How can a small protein grip a surface where greasy side chains lie among charged and polar groups? Covering the first kind is favorable, but taking water from the second has a cost unless a new partner replaces it. The site in question belongs to an M67 family peptidase from Bacillaceae, and the binder is a helical minibinder of 68 residues. Every structure and binding effect here is computed, not measured.

Target sequence: MDQNKKKQVCFLWKEAYDEMIRHCLQASPLEACGLLSGKGSSCEKVWRMINVEKSELSFAMDLGEMDRTFAAMKLADHKFTGIYHSHPTALPIPSDEDIRHSIYPHAFYFIISLKEPKPQVACYLIDQLEAAEVEIVIL

Starting binder: MKLSRRERREEEREQERESRRTIQGLLIKASVNGPILDREALAKVPDSPDKRELIRLVERREAELAAQ

Co-folded model of the target and the binder:
């Protein structure tokens, strides 16, 4: 019997953490987005994606770019492990829209908030319309 | 209910954004779980260039696997 709900842990390489932040800062005030991959369940490499909505409040990725990126992950012997986007003016909390459209419950969902001068990063697992915050361990 | 021209354009843009995000999620699902397109979920998405592209991408992957 599981008597404790333990926070899950996401292992995130420092280089991937820095690249997400750099991308989000460079795209501001537009939302940035991208994908993450690694050899196991960890997030090791960032794949920047173009936000085709070119919006400060929403994002979407191009299907062709996504498809090519998944192929590139396979060639690198990596699995898709996460997705990220930025909130230029909101807290790093997933919106109802973010939760509603998340159908990949085993991937880490990062939100980078630029609301405060220092970027704030949060990570979630979203399953069955519920978001559970995950502790990030930078390696 | 009768919508103004402005309201119709806004509703159409919102529906397009919703469809694009749903289609994005379906591509991720098909890429992670193998080239299996969730056709029940797809049937609820309005026809669009993005929907047709998703179908082409997944079907190409299915064909590539069948040829191995």

Each candidate is compared with the parent sequence, meaning the best design so far, and its changes carry forward only if it is superior.

What does R21N do, given that binder Arg21 touches target Phe59 and His101 and forms salt bridges with Glu97 and Asp98? It is predicted to be tolerated, with no clear gain, so the parent sequence stays. Asn21 hydrogen-bonds to target His101, which may offset the lost salt bridges.

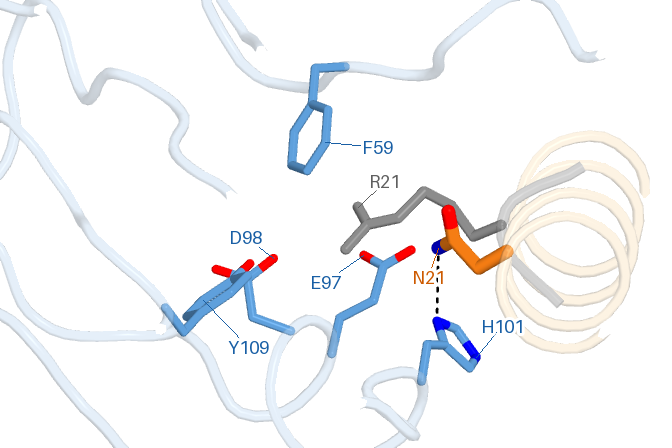
R21N near target Phe59, Glu97, Asp98 and His101, with the old side chain gray, the new one orange and target residues blue. In every panel, a dashed line is a polar contact in that particular model; the discussion ignores those that don't recur across predictions.

Binder Gln24 lies against target Met61 and Met66 and hydrogen-bonds to the Met61 backbone. How does Q24V fare? It brings a predicted loss. Val24 touches target Met66 and Ile103, but its side chain cannot make the hydrogen bond, which probably matters.

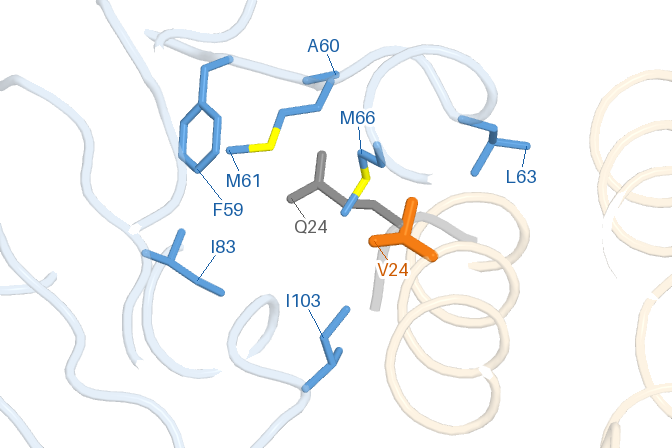
Q24V beside target Met61, Met66 and Ile103.

What follows from D50Y, where binder Asp50 only grazes target Leu63? This candidate is predicted to bind more tightly and becomes the parent sequence. Tyr50 rests against target Leu63 and hydrogen-bonds to the Met61 backbone, so it seems to supply both a nonpolar face and a polar tip with enough reach.

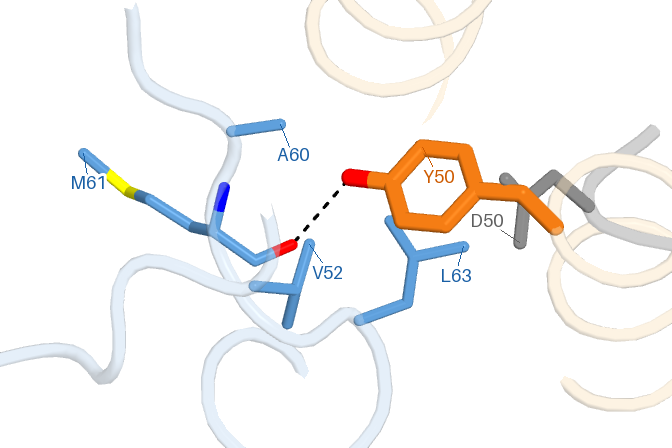
D50Y beside target Met61 and Leu63.

Binder Ser31 touches target Phe70, while binder Tyr50 engages target Met61 and Leu63. What of S31W/Y50I? The pair is inferior by the score. Trp31 meets target Phe70 and Ala71 and hydrogen-bonds to Asp67, while Ile50 keeps only the Leu63 contact. The lost backbone bond may outweigh the additions, though neither change is isolated.

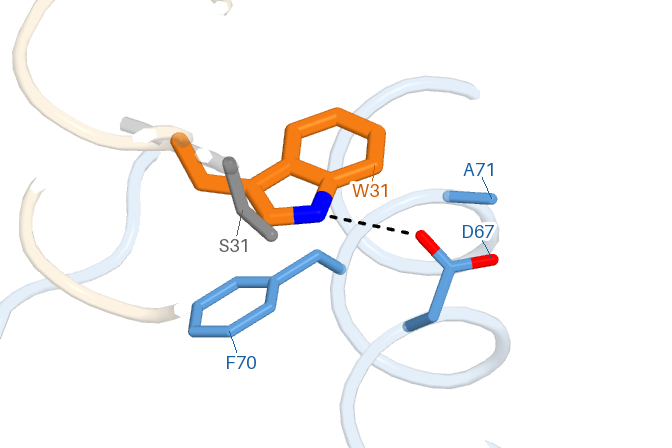
S31W near target Asp67, Phe70 and Ala71.

How does R20Y fare, when binder Arg20 touches target Ala60 and forms a salt bridge with target Glu53? The predicted loss is large. No reliable bound arrangement emerges, so contacts cannot explain the result.

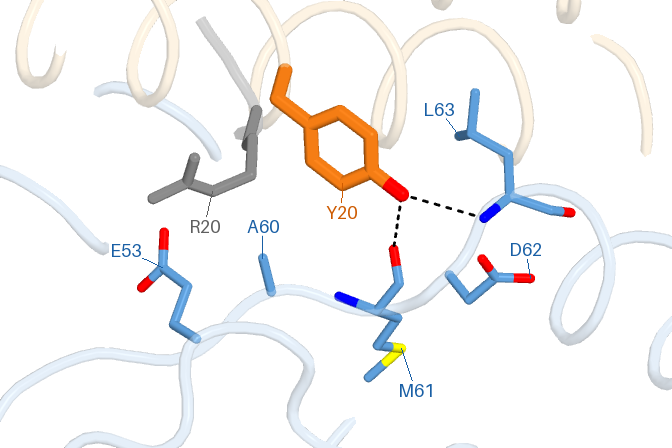
R20Y near target Glu53, Ala60 and Met61.

Binder Leu27 sits against target Leu63 and Met66. What does L27N do? It is predicted to be severely damaging, and the binder cannot be placed with confidence. A polar amide is plausibly a poor partner for these greasy side chains.

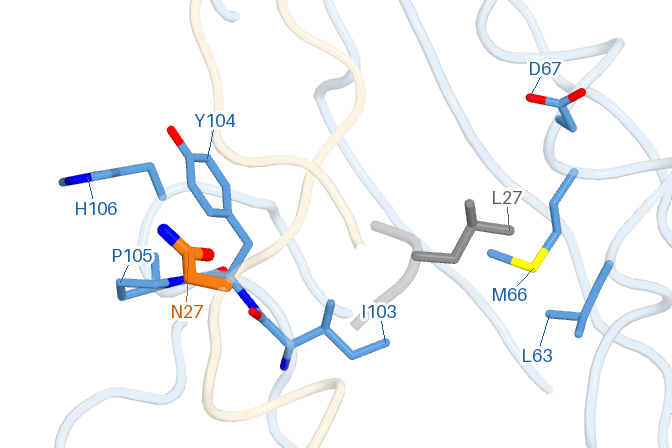
L27N laid onto the parent's pose, near target Leu63, Met66 and Asp67.

What happens with Y50S, at the binder tyrosine that reaches target Leu63 and the Met61 backbone? The candidate is predicted to bind far more weakly. Ser50 hardly reaches target Leu63 and makes no backbone bond. Serine has a hydroxyl too, but is apparently too short to deliver it.

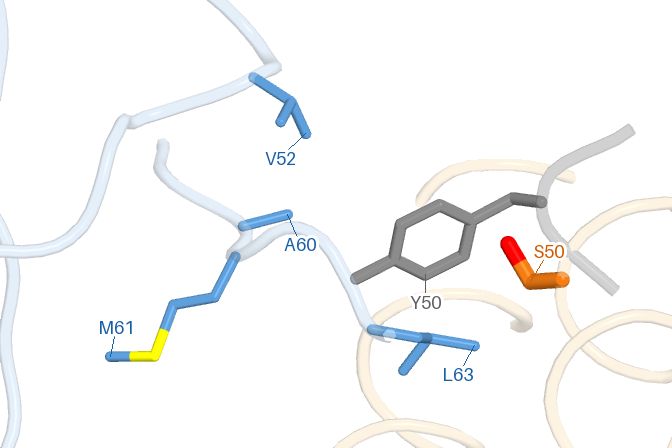
Y50S beside target Met61 and Leu63.

Binder Leu27 contacts target Leu63 and Met66, and binder Ser31 contacts target Phe70. How does L27F/S31I compare? It is superior by the score, and both changes join D50Y in the parent sequence. Phe27 spans target Leu63, Met66, Asp67 and Phe70, while Ile31 lies against Phe70. Fuller coverage of this mostly nonpolar patch is the likely reason, but the credit cannot be divided.

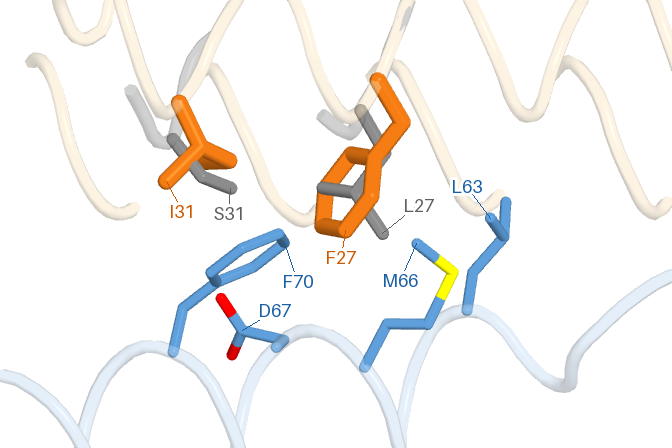
L27F/S31I with target Leu63, Met66, Asp67 and Phe70.

What does R20Y do in this new parent sequence, where binder Arg20 still engages target Glu53 and Ala60? It gives a predicted loss. This time the complex can be modelled, with Tyr20 against target Val52 and Ala60. Those contacts seem not to repay the missing salt bridge.

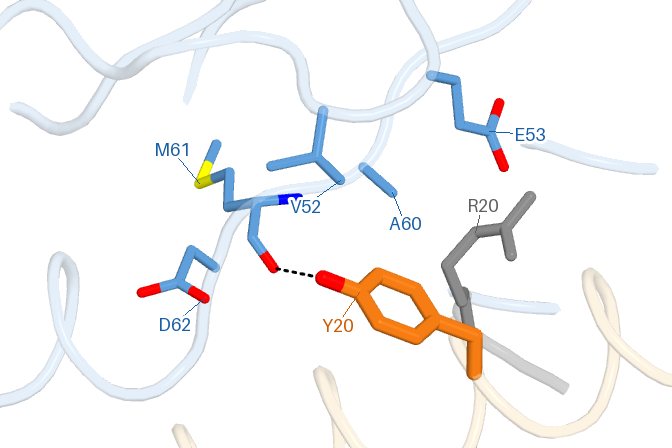
R20Y near target Val52, Glu53 and Ala60.

Binder Gln24 still bonds to the target's Met61 backbone and touches Met66. What is the effect of Q24S? Binding is predicted to weaken. Ser24 only brushes target Met61, Leu63 and Met66, suggesting that polarity without length is not enough here.

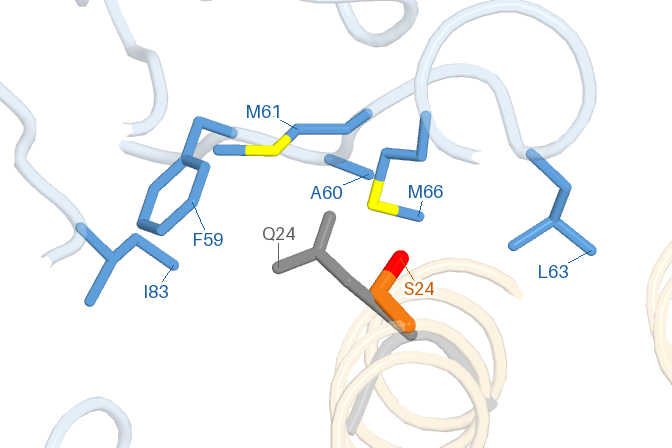
Q24S beside target Met61, Leu63 and Met66.

And what of Q24S/Y50F, which alters both binder side chains that bond to the target's Met61 backbone? It is far inferior by the score. Ser24 again makes scant contact, and Phe50 keeps target Leu63 but has no hydrogen bond. Because Q24S alone costs less, the extra loss points to the tyrosine hydroxyl.

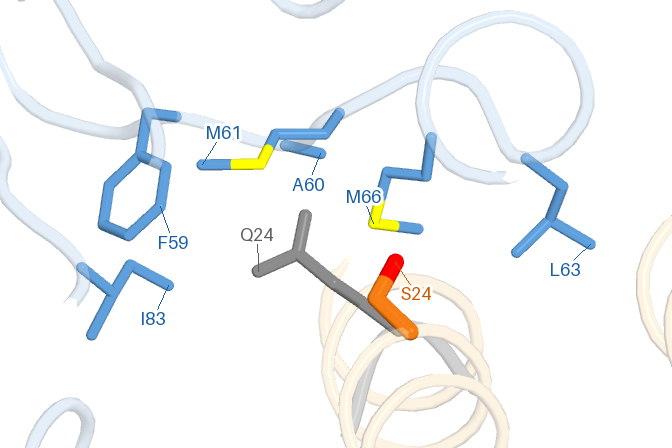
Q24S in this double change, near target Met61, Leu63 and Met66.

Binder Arg21 engages target Phe59, Glu97, Asp98 and His101, while binder Gly25 skims target His101 and Ile103. How does R21V/G25M fare? It is predicted to be damaging. Val21 retains only target His101, and Met25 meets target Ile103. Asparagine gives up the same salt bridges at no clear cost, so the cause may be valine's inability to hydrogen-bond through its side chain, methionine's bulk, or both.

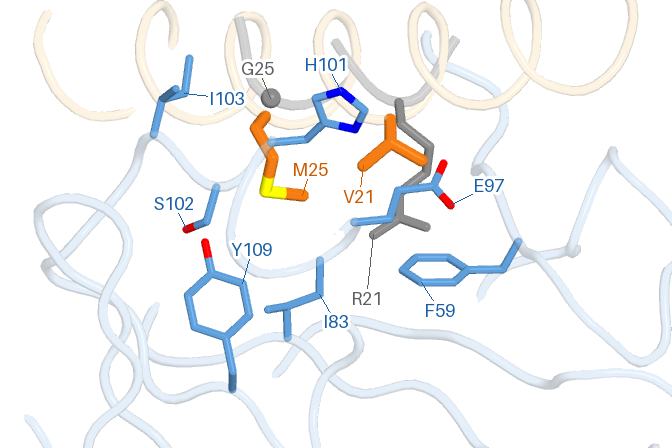
R21V/G25M near target Phe59, Glu97, His101 and Ile103.

What comes of R17N/R61N, when binder Arg17 touches target Glu53 and binder Arg61 holds target Asp67 by a salt bridge and a backbone hydrogen bond? The result is a predicted loss. Asn17 keeps its contact and Asn61 hydrogen-bonds to target Asp67, while binder Arg21 shifts partners. Losing the charge pair at position 61 may contribute, though this candidate cannot separate the effects.

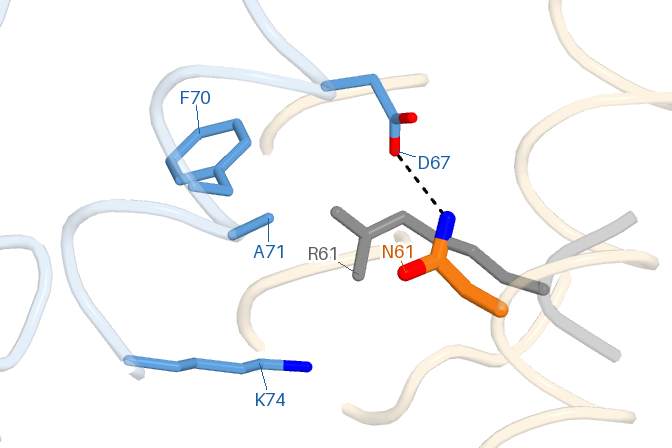
R61N near target Asp67, Phe70 and Ala71.

Binder Leu57 rests against target Leu63 and Asp67. What does L57Y bring? It is predicted to bind much more weakly. Tyr57 keeps both contacts and adds target Gly64, but binder Arg61 loses its bond to the target's Asp67 backbone. The larger ring may crowd this spot, although the contacts hardly explain so large a loss.

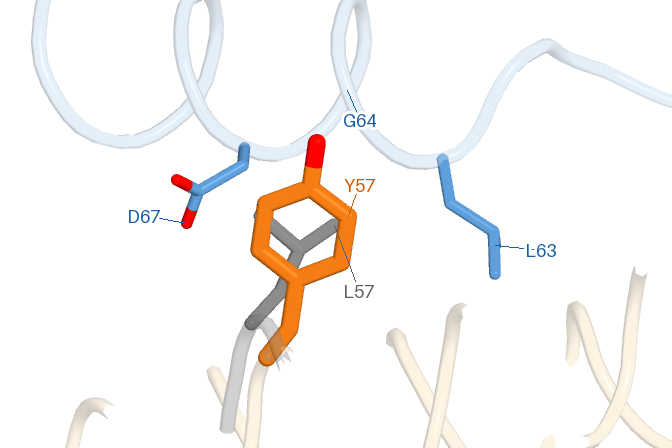
L57Y beside target Leu63, Gly64 and Asp67.

How does Q24G/L26D compare, with binder Gln24 bonded to target Met61 and binder Leu26 touching target Ile103? The predicted loss is large, and no dependable complex emerges. Glycine removes the bonding side chain and can loosen a helix, while aspartate brings charge near a nonpolar residue. Either could be responsible.

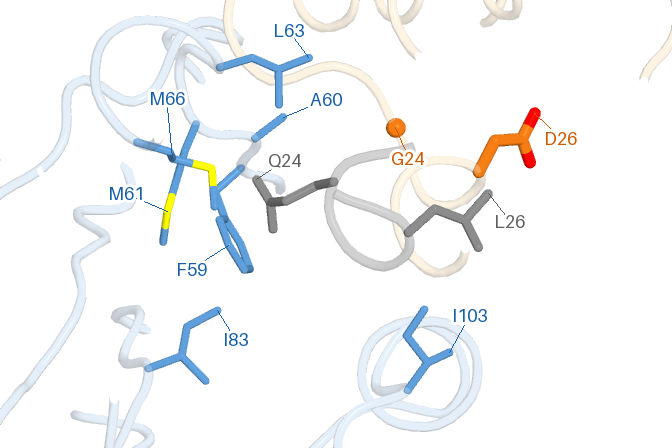
Q24G/L26D laid onto the parent's pose, near target Met61, Met66 and Ile103.

Binder Arg61 engages both the side chain and the backbone of target Asp67. What does R61E do? The candidate is inferior by the score. Both interactions vanish, and Glu61 sets a negative charge near target Asp67, where repulsion is likely.

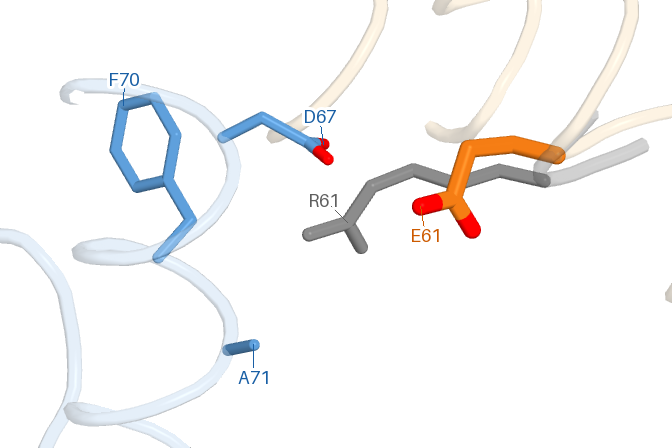
R61E near target Asp67, Phe70 and Ala71.

What about P35Y, at a binder loop proline with no lasting target contact? Predicted binding is about unchanged, so the parent sequence stays. Tyr35 hydrogen-bonds to target Asp67, but binder Phe27 loses target Phe70 and binder Arg61 loses its backbone bond. The effects may cancel.

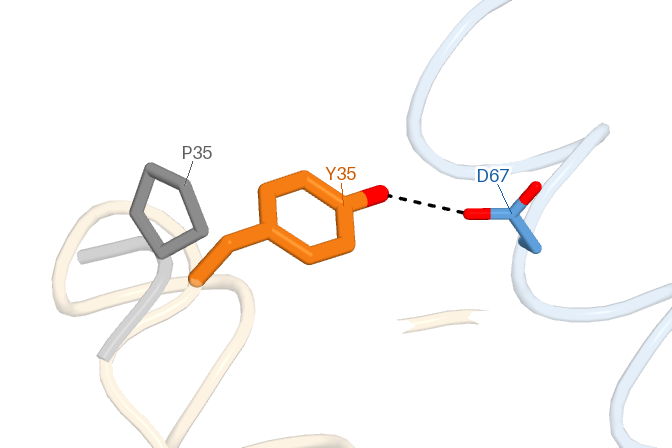
P35Y beside target Asp67.

The best design overall carries L27F/S31I/D50Y. It is far superior to the start by the score, and its interface is predicted with confidence.

Final binder: MKLSRRERREEEREQERESRRTIQGLFIKAIVNGPILDREALAKVPDSPYKRELIRLVERREAELAAQ

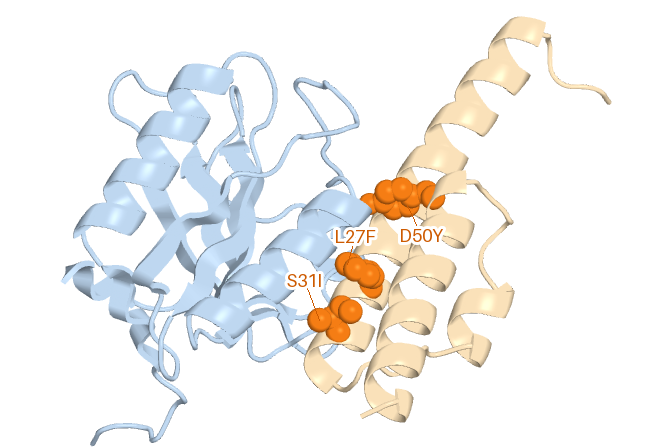
The whole final complex, with the target pale blue, the binder pale orange and side chains that differ from the start as orange spheres.

The predictions favor a binder that covers the target's nonpolar patch and satisfies the backbone beside it. Binder Gln24 and Tyr50 both reach the backbone of target Met61, and these positions appear to need long side chains with hydrogen-bonding tips. An aromatic ring at binder position 27, together with isoleucine at 31, suits the surface formed by target Leu63, Met66 and Phe70, while position 57 prefers leucine to tyrosine. Arginine is favored at binder positions 20 and 61, facing target Glu53 and Asp67, whereas position 21 also accepts asparagine.

The predictions argue against short or purely nonpolar side chains at binder positions 24 and 50, a small polar residue at 27, tyrosine at 20 or 57, and a negative charge at 61.